User: The target is a bacterial GIY-YIG nuclease family protein, and the binder is an antibody Fv.

Target: MTEDKFFVYILRSLRQSDKVYVGFTTNIQRRLDEHNAGTQTYFHRYAPWKLITYVVFHDRTTALAFEQYLKSPSGKAFAVKHLLPPVQN

Starting binder: VH: EVQLVESGGGLVQPGGSLKLSCAASGFPLGRFFSHWVRQASGKGLEWVGRIDSKADGGATAYAASMRGRLTISRDDSKNTAFLQMNSLKSDDTAMYYCVIIFSDSQRQWGQGTLVTVSS VL: DIVMTQSPLSLSVTPGEPASISCRSSQSDDETFLNFNFEWYLQKPGQSPQPLIYLVAFRASGVPDRFSGSGSGTDFTLKIIRVEAEDAGTYYCMQQLDWRLTFGQGTRLEIK

The two are predicted to dock like this:
């Protein structure tokens, strides 16, 4: 059975390990490759990026709402406590 | 199908009031931040303000130029956001859009509703 | 408050030639959770604005690959390799920071 998959993902910069990005995609590997491409100047100064975690949803609206939540102050706190490994310094 | 339909625009005299509506269908509006953006004829786009999602407490924020004259609200049972405008001035004449930013890659704009402030 | 400054404000281009539009932001994103989003929109006459580019360089769905975005820090550029008649309209840059939206003044692109 074919099911639609919607990914909410978290990246951590390998260059500056306190930098985190939260995004949404339907193709996780293609999206990671895009973030690590050297032509994307906004993300270039923190590349390479490592995929830390992702959550799969089968409902698009629920996935989008979760991405937005993770970008909010309460969602960031949740992510730090439960989704992100500790930053090594 | 995701849709946003603005309504409530029209002709109003300076000093008057209007309440604009943004009715959403195909998704629960209260799960997302809702924005209002306006555009005067022949002019650029100007952010007016927002209301946060229900999960983030439904707080509001406004552009500095709009402070004190506008109130944004949402009625989750009607899946509708509102922009209450008071003490209208002629330079408030514009097309008013509601905008939902679902993600870094997905946006929804309504068709707009025209507000004309003229004596 | 963030200020977005576009240049040029008006541009007339022969079909098939390149076009370039610059946008400068008064503030950059330096947060631990990067929530900065820099976007480009096209508004054709009589229509709502339509997304072209998000996250500085990613093309929105359905946008031809002749459109490209670049930039870093506070300086951003939209390029059209080969302008076509359907590209006419007004281009806006937009920055989303802390869920506040700021638009540039717009650049009107005219074809010949």
């Amino acid at each position: 059975m074919t099911e639609d998959k919607f990914f909410v993902y978290i990246l951590r910069s390998l260059r500056q390990s306190d930098k985190v990005y939260v995004g949404f995609t339907t193709n996780i590997q293609r999206r990671l490759d895009e973030h690590n491409a050297g032509t994307q100047t906004y993300f270039h100064r923190y590349a390479p990026w490592k995929l830390i975690t992702y959550v799969v949803f089968h409902d698009r609206t629920t996935a989008l709402a979760f991405e937005q939540y993770l970008k909010s102050p309460s969602g960031k706190a949740f992510a730090v406590k439960h989704l992100l490994p500790p930053v090594q310094n | 199908e995701v849709q946003l339909v603005e309504s409530g625009g029209g002709l109003v005299q300076p000093g008057g009031s209007l309440k604009l509506s943004c009715a959403a269908s195909g998704f629960p509006l209260g799960r997302f931040f809702s924005h209002w953006v306006r555009q005067a004829s022949g002019k650029g786009l100007e952010w007016v303000g927002r209301i946060d999602s229900k999960a983030d407490g439904g707080a509001t924020a406004y552009a500095a130029s709009m402070r004190g004259r506008l109130t944004i609200s949402r009625d989750d049972s009607k899946n509708t956001a509102f922009l209450q405008m008071n003490s209208l001035k002629s330079d408030d004449t514009a097309m008013y859009y509601c905008v939902i930013i679902f993600s870094d890659s997905q946006r929804q704009w309504g068709q707009g509703t025209l507000v004309t402030v003229s004596s | 408050d963030i200020v977005m400054t576009q240049s040029p404000l008006s541009l007339s281009v022969t079909p098939g030639e390149p076009a370039s539009i610059s946008c400068r932001s008064s503030q950059s994103d330096d947060e631990t959770f990067l929530n900065f989003n820099f976007e480009w929109y096209l508004q054709k006459p009589g229509q709502s604005p339509q997304p072209l580019i998000y996250l500085v360089a990613f093309r929105a769905s359905g946008v031809p690959d002749r459109f490209s975005g670049s930039g870093s820090g506070t300086d951003f550029t939209l390029k059209i390799i080969r302008v076509e008649a359907e590209d006419a309209g007004t281009y806006y840059c937009m920055q989303q920071l802390d869920w506040r939206l700021t638009f540039g003044q717009g650049t009107r692109l005219e074809i010949k």

Where do they meet?

Reply: VH lies mainly against the target helix bearing Thr61, Leu64 and Gln68. VL covers the strand at Lys19 to Val22 and the aromatics Tyr42, Phe43 and Tyr46. Numbering is sequential along each chain. All structures and binding outcomes here are computed, not measured. Each mutant is compared with the template, the best design so far.

User: True or false: VH P28F + VH F102K + VL Y54F would boost predicted affinity.

Reply: False; it drops sharply. In the template, VH Pro28 rests on target Thr61, VH Phe102 on Leu64, and VL Tyr54 hydrogen-bonds to target Arg31. The mutant has no reliable pose, so the cause is unclear.

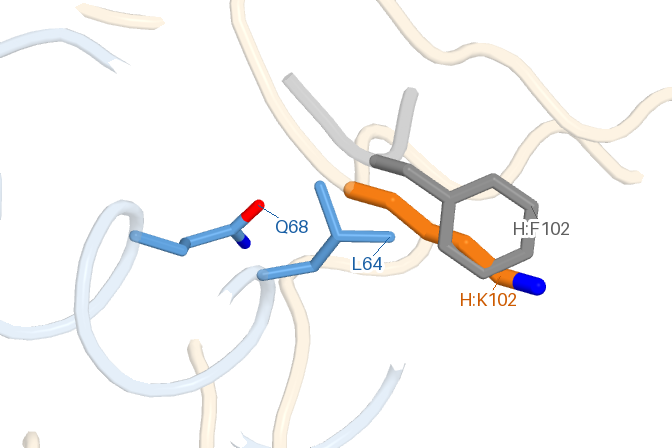
VH F102K near target Leu64 and Gln68, with the old side chain gray, the new orange and the target blue. In every panel, a dashed line is a polar contact in that particular model; the text counts only contacts that most of the models share.

User: What verdict would you give VH D104R + VL F33L + VL L34G?

Reply: Very unfavourable; predicted binding plunges, and the pose is uncertain. VH Asp104 pairs with target Arg31, which arginine could repel. VL Phe33 and Leu34 cover hydrophobic patches around target Val20 and Phe43, which smaller residues might leave unfilled.

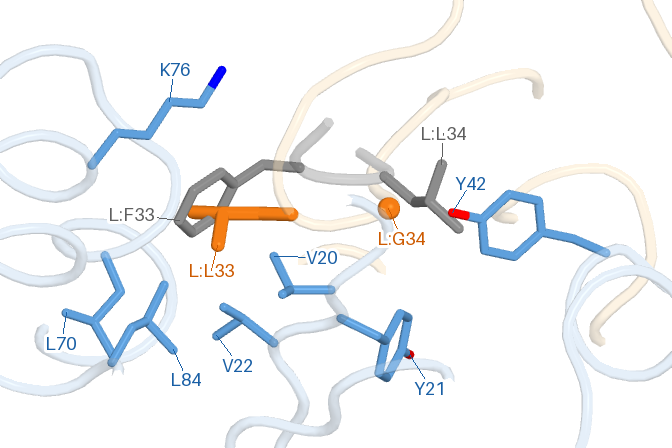
VL F33L + L34G near target Val20, Val22 and Tyr42.

User: After VH L29I + A55L, does the binder attach better?

Reply: No, it is predicted to attach about as before. Neither position holds a lasting target contact with either residue. The starting design remains the template.

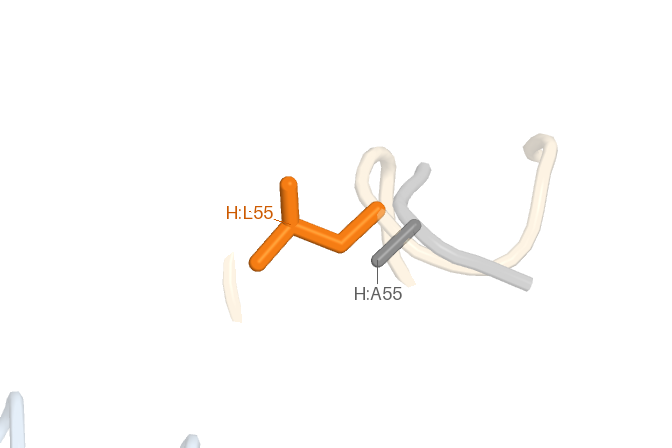
VH A55L, with no target residue close enough to draw.

User: What happens to affinity with VH D56A + VL T32M + VL N35E?

Reply: Predicted affinity rises, making this the template. VL Met32 keeps the backbone hydrogen bond to target Val20 and adds hydrophobic packing on Val20 and Val80. VL Glu35 forms a salt bridge with Lys76, which asparagine only grazed. Together these may outweigh the losses, including VH Asp56's hydrogen bond to Ser72.

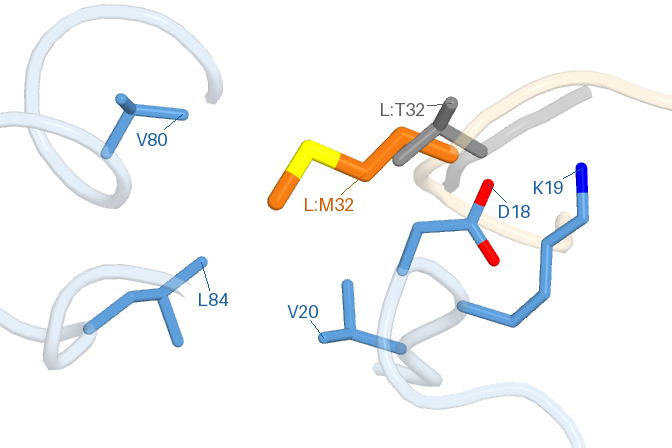
VL T32M near target Val20 and Val80.

User: Tell me if VH Q106E + VL E31G compromises binding.

Reply: It doesn't; predicted binding strengthens, and both substitutions carry forward. VH Glu106 turns a hydrogen bond with target Arg60 into a salt bridge, a plausible source of the gain. VL Gly31 keeps the bond to Lys19, which needs only its backbone.

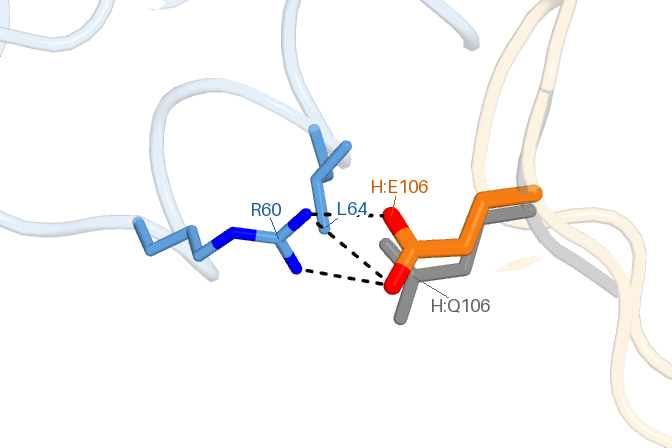
VH Q106E near target Arg60 and Leu64.

User: Does VL G31R + E35Y + V56I weaken or strengthen the grip?

Reply: It weakens the modelled grip. VL Tyr35 lies against target Lys71 and Lys76 but forfeits the salt bridge. VL Arg31 keeps the backbone bond while bringing positive charge near Lys19. Ile56 touches Tyr42 as valine did, so the charge changes seem likelier culprits.

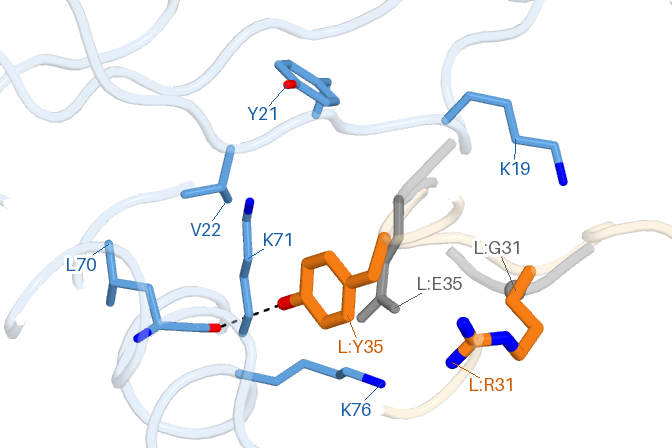
VL E35Y + G31R near target Lys19, Lys71 and Lys76.

User: True or false: VH F32G + VL D30Q would boost predicted affinity.

Reply: False; it falls steeply. VH Phe32 spans target Thr61, Leu64, Ala65 and Gln68, whereas glycine just brushes Gln68, and neighbouring contacts rearrange. VL Gln30 also loses the backbone bond to Lys19. Removing the ring probably unseats the VH loop.

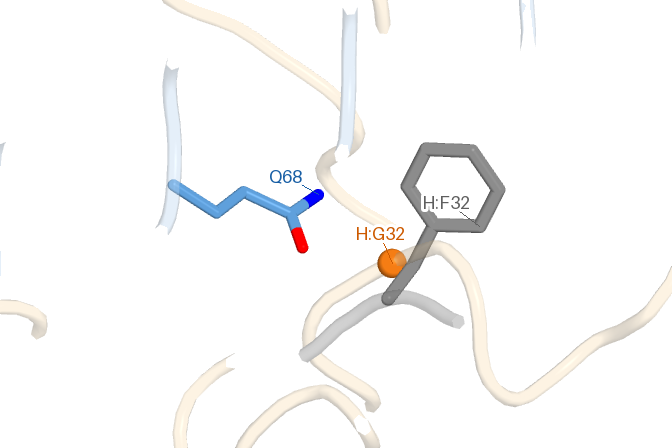
VH F32G near target Gln68, with the old binder laid onto the new pose.

User: What is your verdict on VH S103T + VL N37A?

Reply: Favourable; predicted binding goes up, giving a new template. VH Ser103 hardly reaches target Leu64 and Glu67, but threonine, with its extra methyl, packs on the first and hydrogen-bonds to the second. VL position 37 makes no lasting contact either way, so threonine is the likelier contributor.

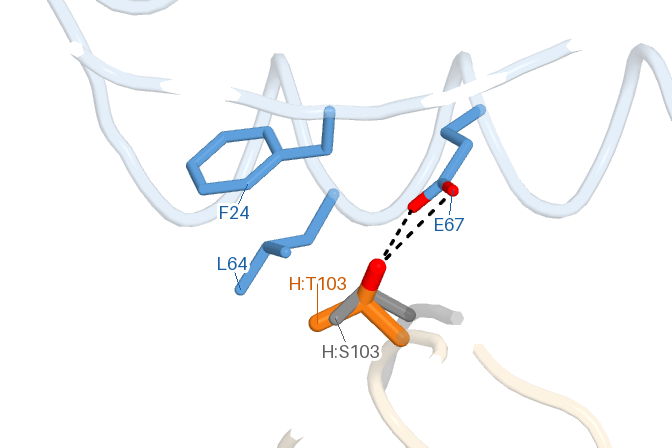
VH S103T near target Phe24, Leu64 and Glu67.

User: Does the binder attach better after VH P28K + VL V56Q?

Reply: No, the prediction is about level, and the template stays. VH Lys28 loses proline's contact with target Thr61. VL Gln56 trades packing on Tyr42 for a hydrogen bond to its backbone. Either both positions are tolerant or the effects cancel.

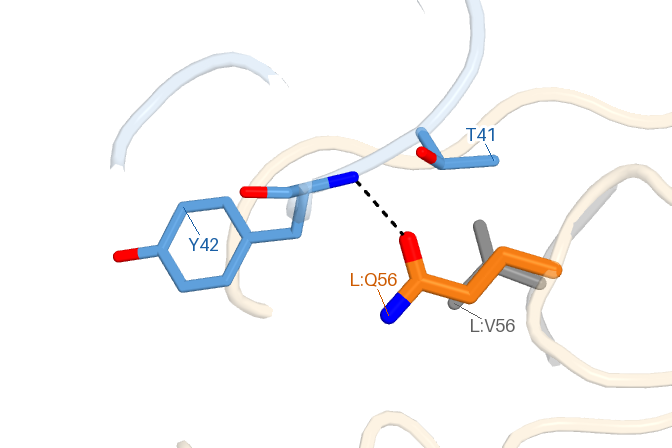
VL V56Q near target Thr41 and Tyr42.

User: What happens to affinity with VH R31T + F32Y?

Reply: Predicted affinity falls. VH Thr31 keeps the contact with target Ala65 and adds Thr61, but Tyr32 loses both, retaining Leu64 and Gln68. The added hydroxyl may fit poorly against this helix.

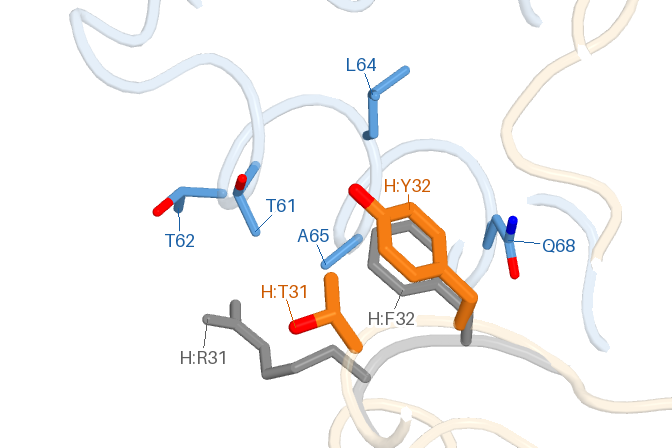
VH F32Y + R31T near target Thr61, Leu64, Ala65 and Gln68.

User: Tell me if VL F36N + A60F + W99F compromises binding.

Reply: It doesn't; predicted binding improves, and this becomes the template. VL Asn36 gives up broad aromatic packing but still touches target Tyr42 and bonds to it through its own backbone, while VL Leu34 gains Tyr42 and Trp49. VL Phe99 loses a hydrogen bond to Lys71's backbone but adds Ser72 to its packing. VL position 60 stays clear of the target. VH Asp104 switches its salt bridge from target Arg31 to Lys71. No single substitution can be credited.

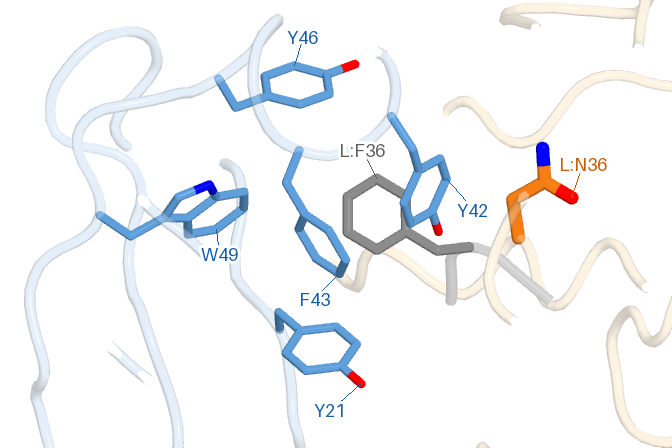
VL F36N near target Tyr42, Phe43, Tyr46 and Trp49.

User: Does VL G31R + L34M + F99Y weaken or strengthen the grip?

Reply: It weakens the predicted grip. VL Arg31 and Met34 keep their predecessors' contacts, while Tyr99 exchanges packing on target Gln68 and Ser72 for a bond to Gln68's backbone. The contacts explain little, though arginine near Lys19 again accompanies a decline.

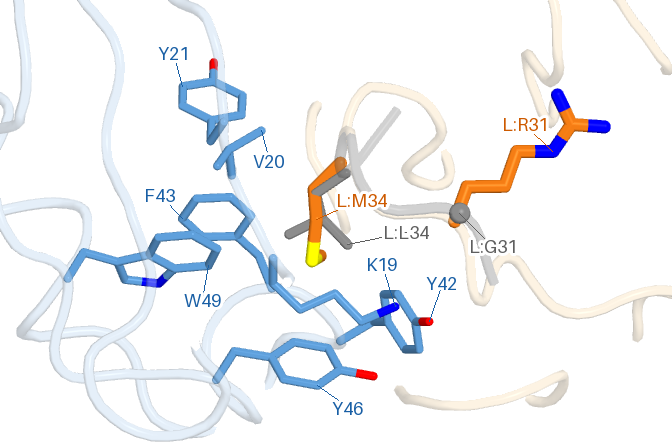
VL L34M + G31R near target Lys19, Val20 and Phe43.

User: True or false: VH F32H + VL L55E would boost predicted affinity.

Reply: False; it goes far down. VH His32 keeps only target Leu64 from phenylalanine's contacts. VL Glu55 gains a hydrogen bond to Tyr21 and a salt bridge with target Arg31, but puts charge where leucine lay against Tyr21 and Phe43. Both swaps plausibly cost hydrophobic burial.

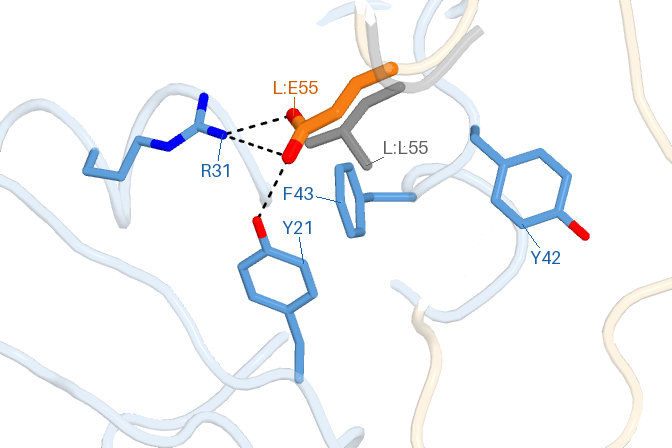
VL L55E near target Tyr21, Arg31 and Phe43.

User: What verdict would you give VH F32Y + VH F102L + VL L34H?

Reply: Very unfavourable; predicted binding collapses, with no dependable pose. VH Phe102 only skims the target in the template, so suspicion falls on the more polar replacements for VH Phe32 on the helix and VL Leu34 among the target's aromatics.

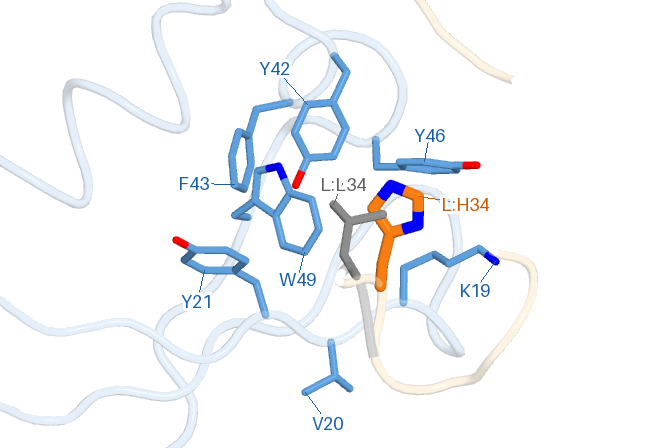
VL L34H near target Tyr42, Phe43, Tyr46 and Trp49.

User: After VH R31L + VL V56I + VL F58N, does the binder attach better?

Reply: No, modelled binding is much the same, so the template stands. VH Leu31 keeps target Ala65 but loses the hydrogen bond to Thr62. VL Ile56 still touches Tyr42, and Asn58 trades Phe43 packing for a hydrogen bond to Gln40. These positions appear forgiving.

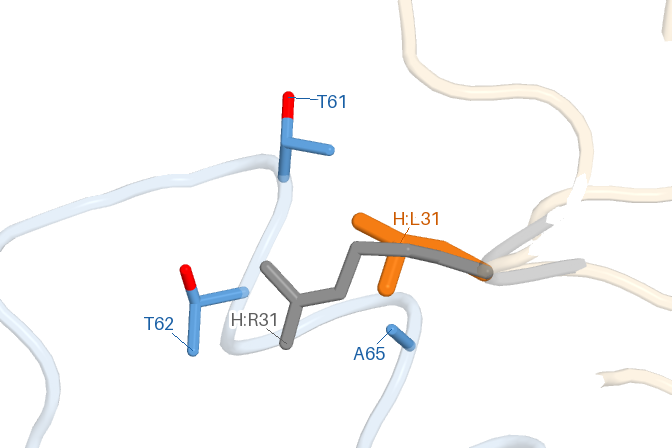
VH R31L near target Thr61, Thr62 and Ala65.

User: What happens to affinity with VH E106S + VL F33K?

Reply: Predicted affinity falls heavily. VH Ser106 loses the Arg60 salt bridge. VL Lys33 abandons phenylalanine's seat on target Val20, Val22, Lys76, Ala79 and Val80, and neighbouring backbone bonds to Lys19 and Val20 vanish. A positive charge probably suits this greasy patch beside Lys76 poorly.

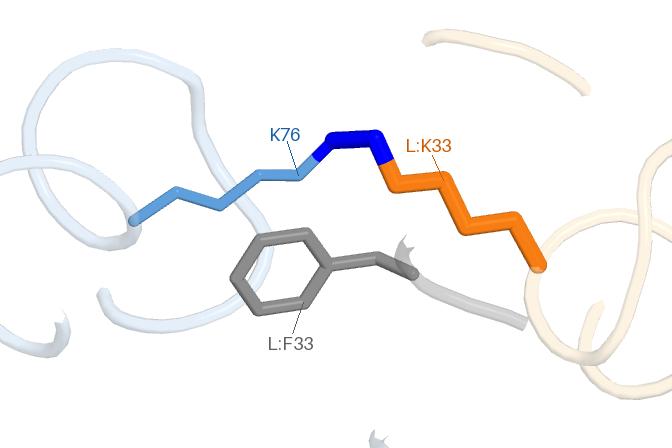
VL F33K near target Lys76, with the old binder laid onto the new pose.

User: Which design comes out best?

Reply: The template carrying VH D56A + S103T + Q106E and VL E31G + T32M + N35E + F36N + N37A + A60F + W99F. Its predicted binding is far better than the start's, with a confidently modelled interface.

Final binder: VH: EVQLVESGGGLVQPGGSLKLSCAASGFPLGRFFSHWVRQASGKGLEWVGRIDSKAAGGATAYAASMRGRLTISRDDSKNTAFLQMNSLKSDDTAMYYCVIIFTDSERQWGQGTLVTVSS VL: DIVMTQSPLSLSVTPGEPASISCRSSQSDDGMFLENAFEWYLQKPGQSPQPLIYLVAFRFSGVPDRFSGSGSGTDFTLKIIRVEAEDAGTYYCMQQLDFRLTFGQGTRLEIK

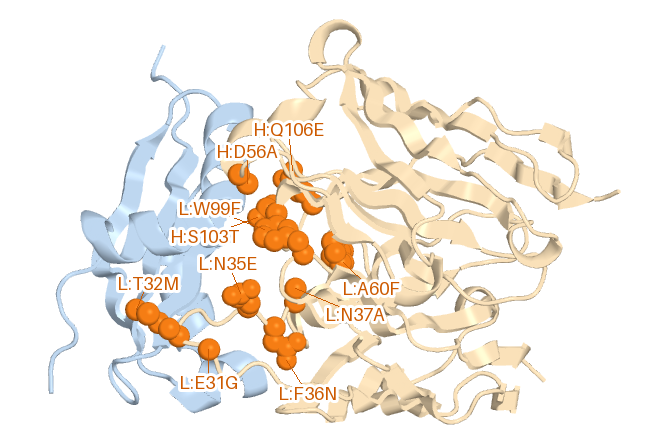
The final complex, with the target pale blue, the binder pale orange and the changed side chains as orange spheres.

User: What does this target want from a binder?

Reply: The predictions favor hydrophobic anchors: VH Phe32 on the helix around target Leu64, VL Met32 and Phe33 on Val20 and Val80, and VL Leu34 and Leu55 against Phe43 and its aromatic neighbours. VL residues 30 to 32 and 34 hold the Lys19 and Val20 strand through backbone bonds.

Around these, they favor acids facing the target's basic residues: VH Glu106 at Arg60, VH Asp104 at Lys71 and VL Glu35 at Lys76. VH Thr103 suits Leu64 and Glu67, while VH 31 and VL 56 and 58 seem to allow variety.

They disfavor shrinking the anchors or making them polar, removing those acids, and placing positive charge at VL 31 or 33. Because substitutions always come in groups, each single-position preference remains an inference.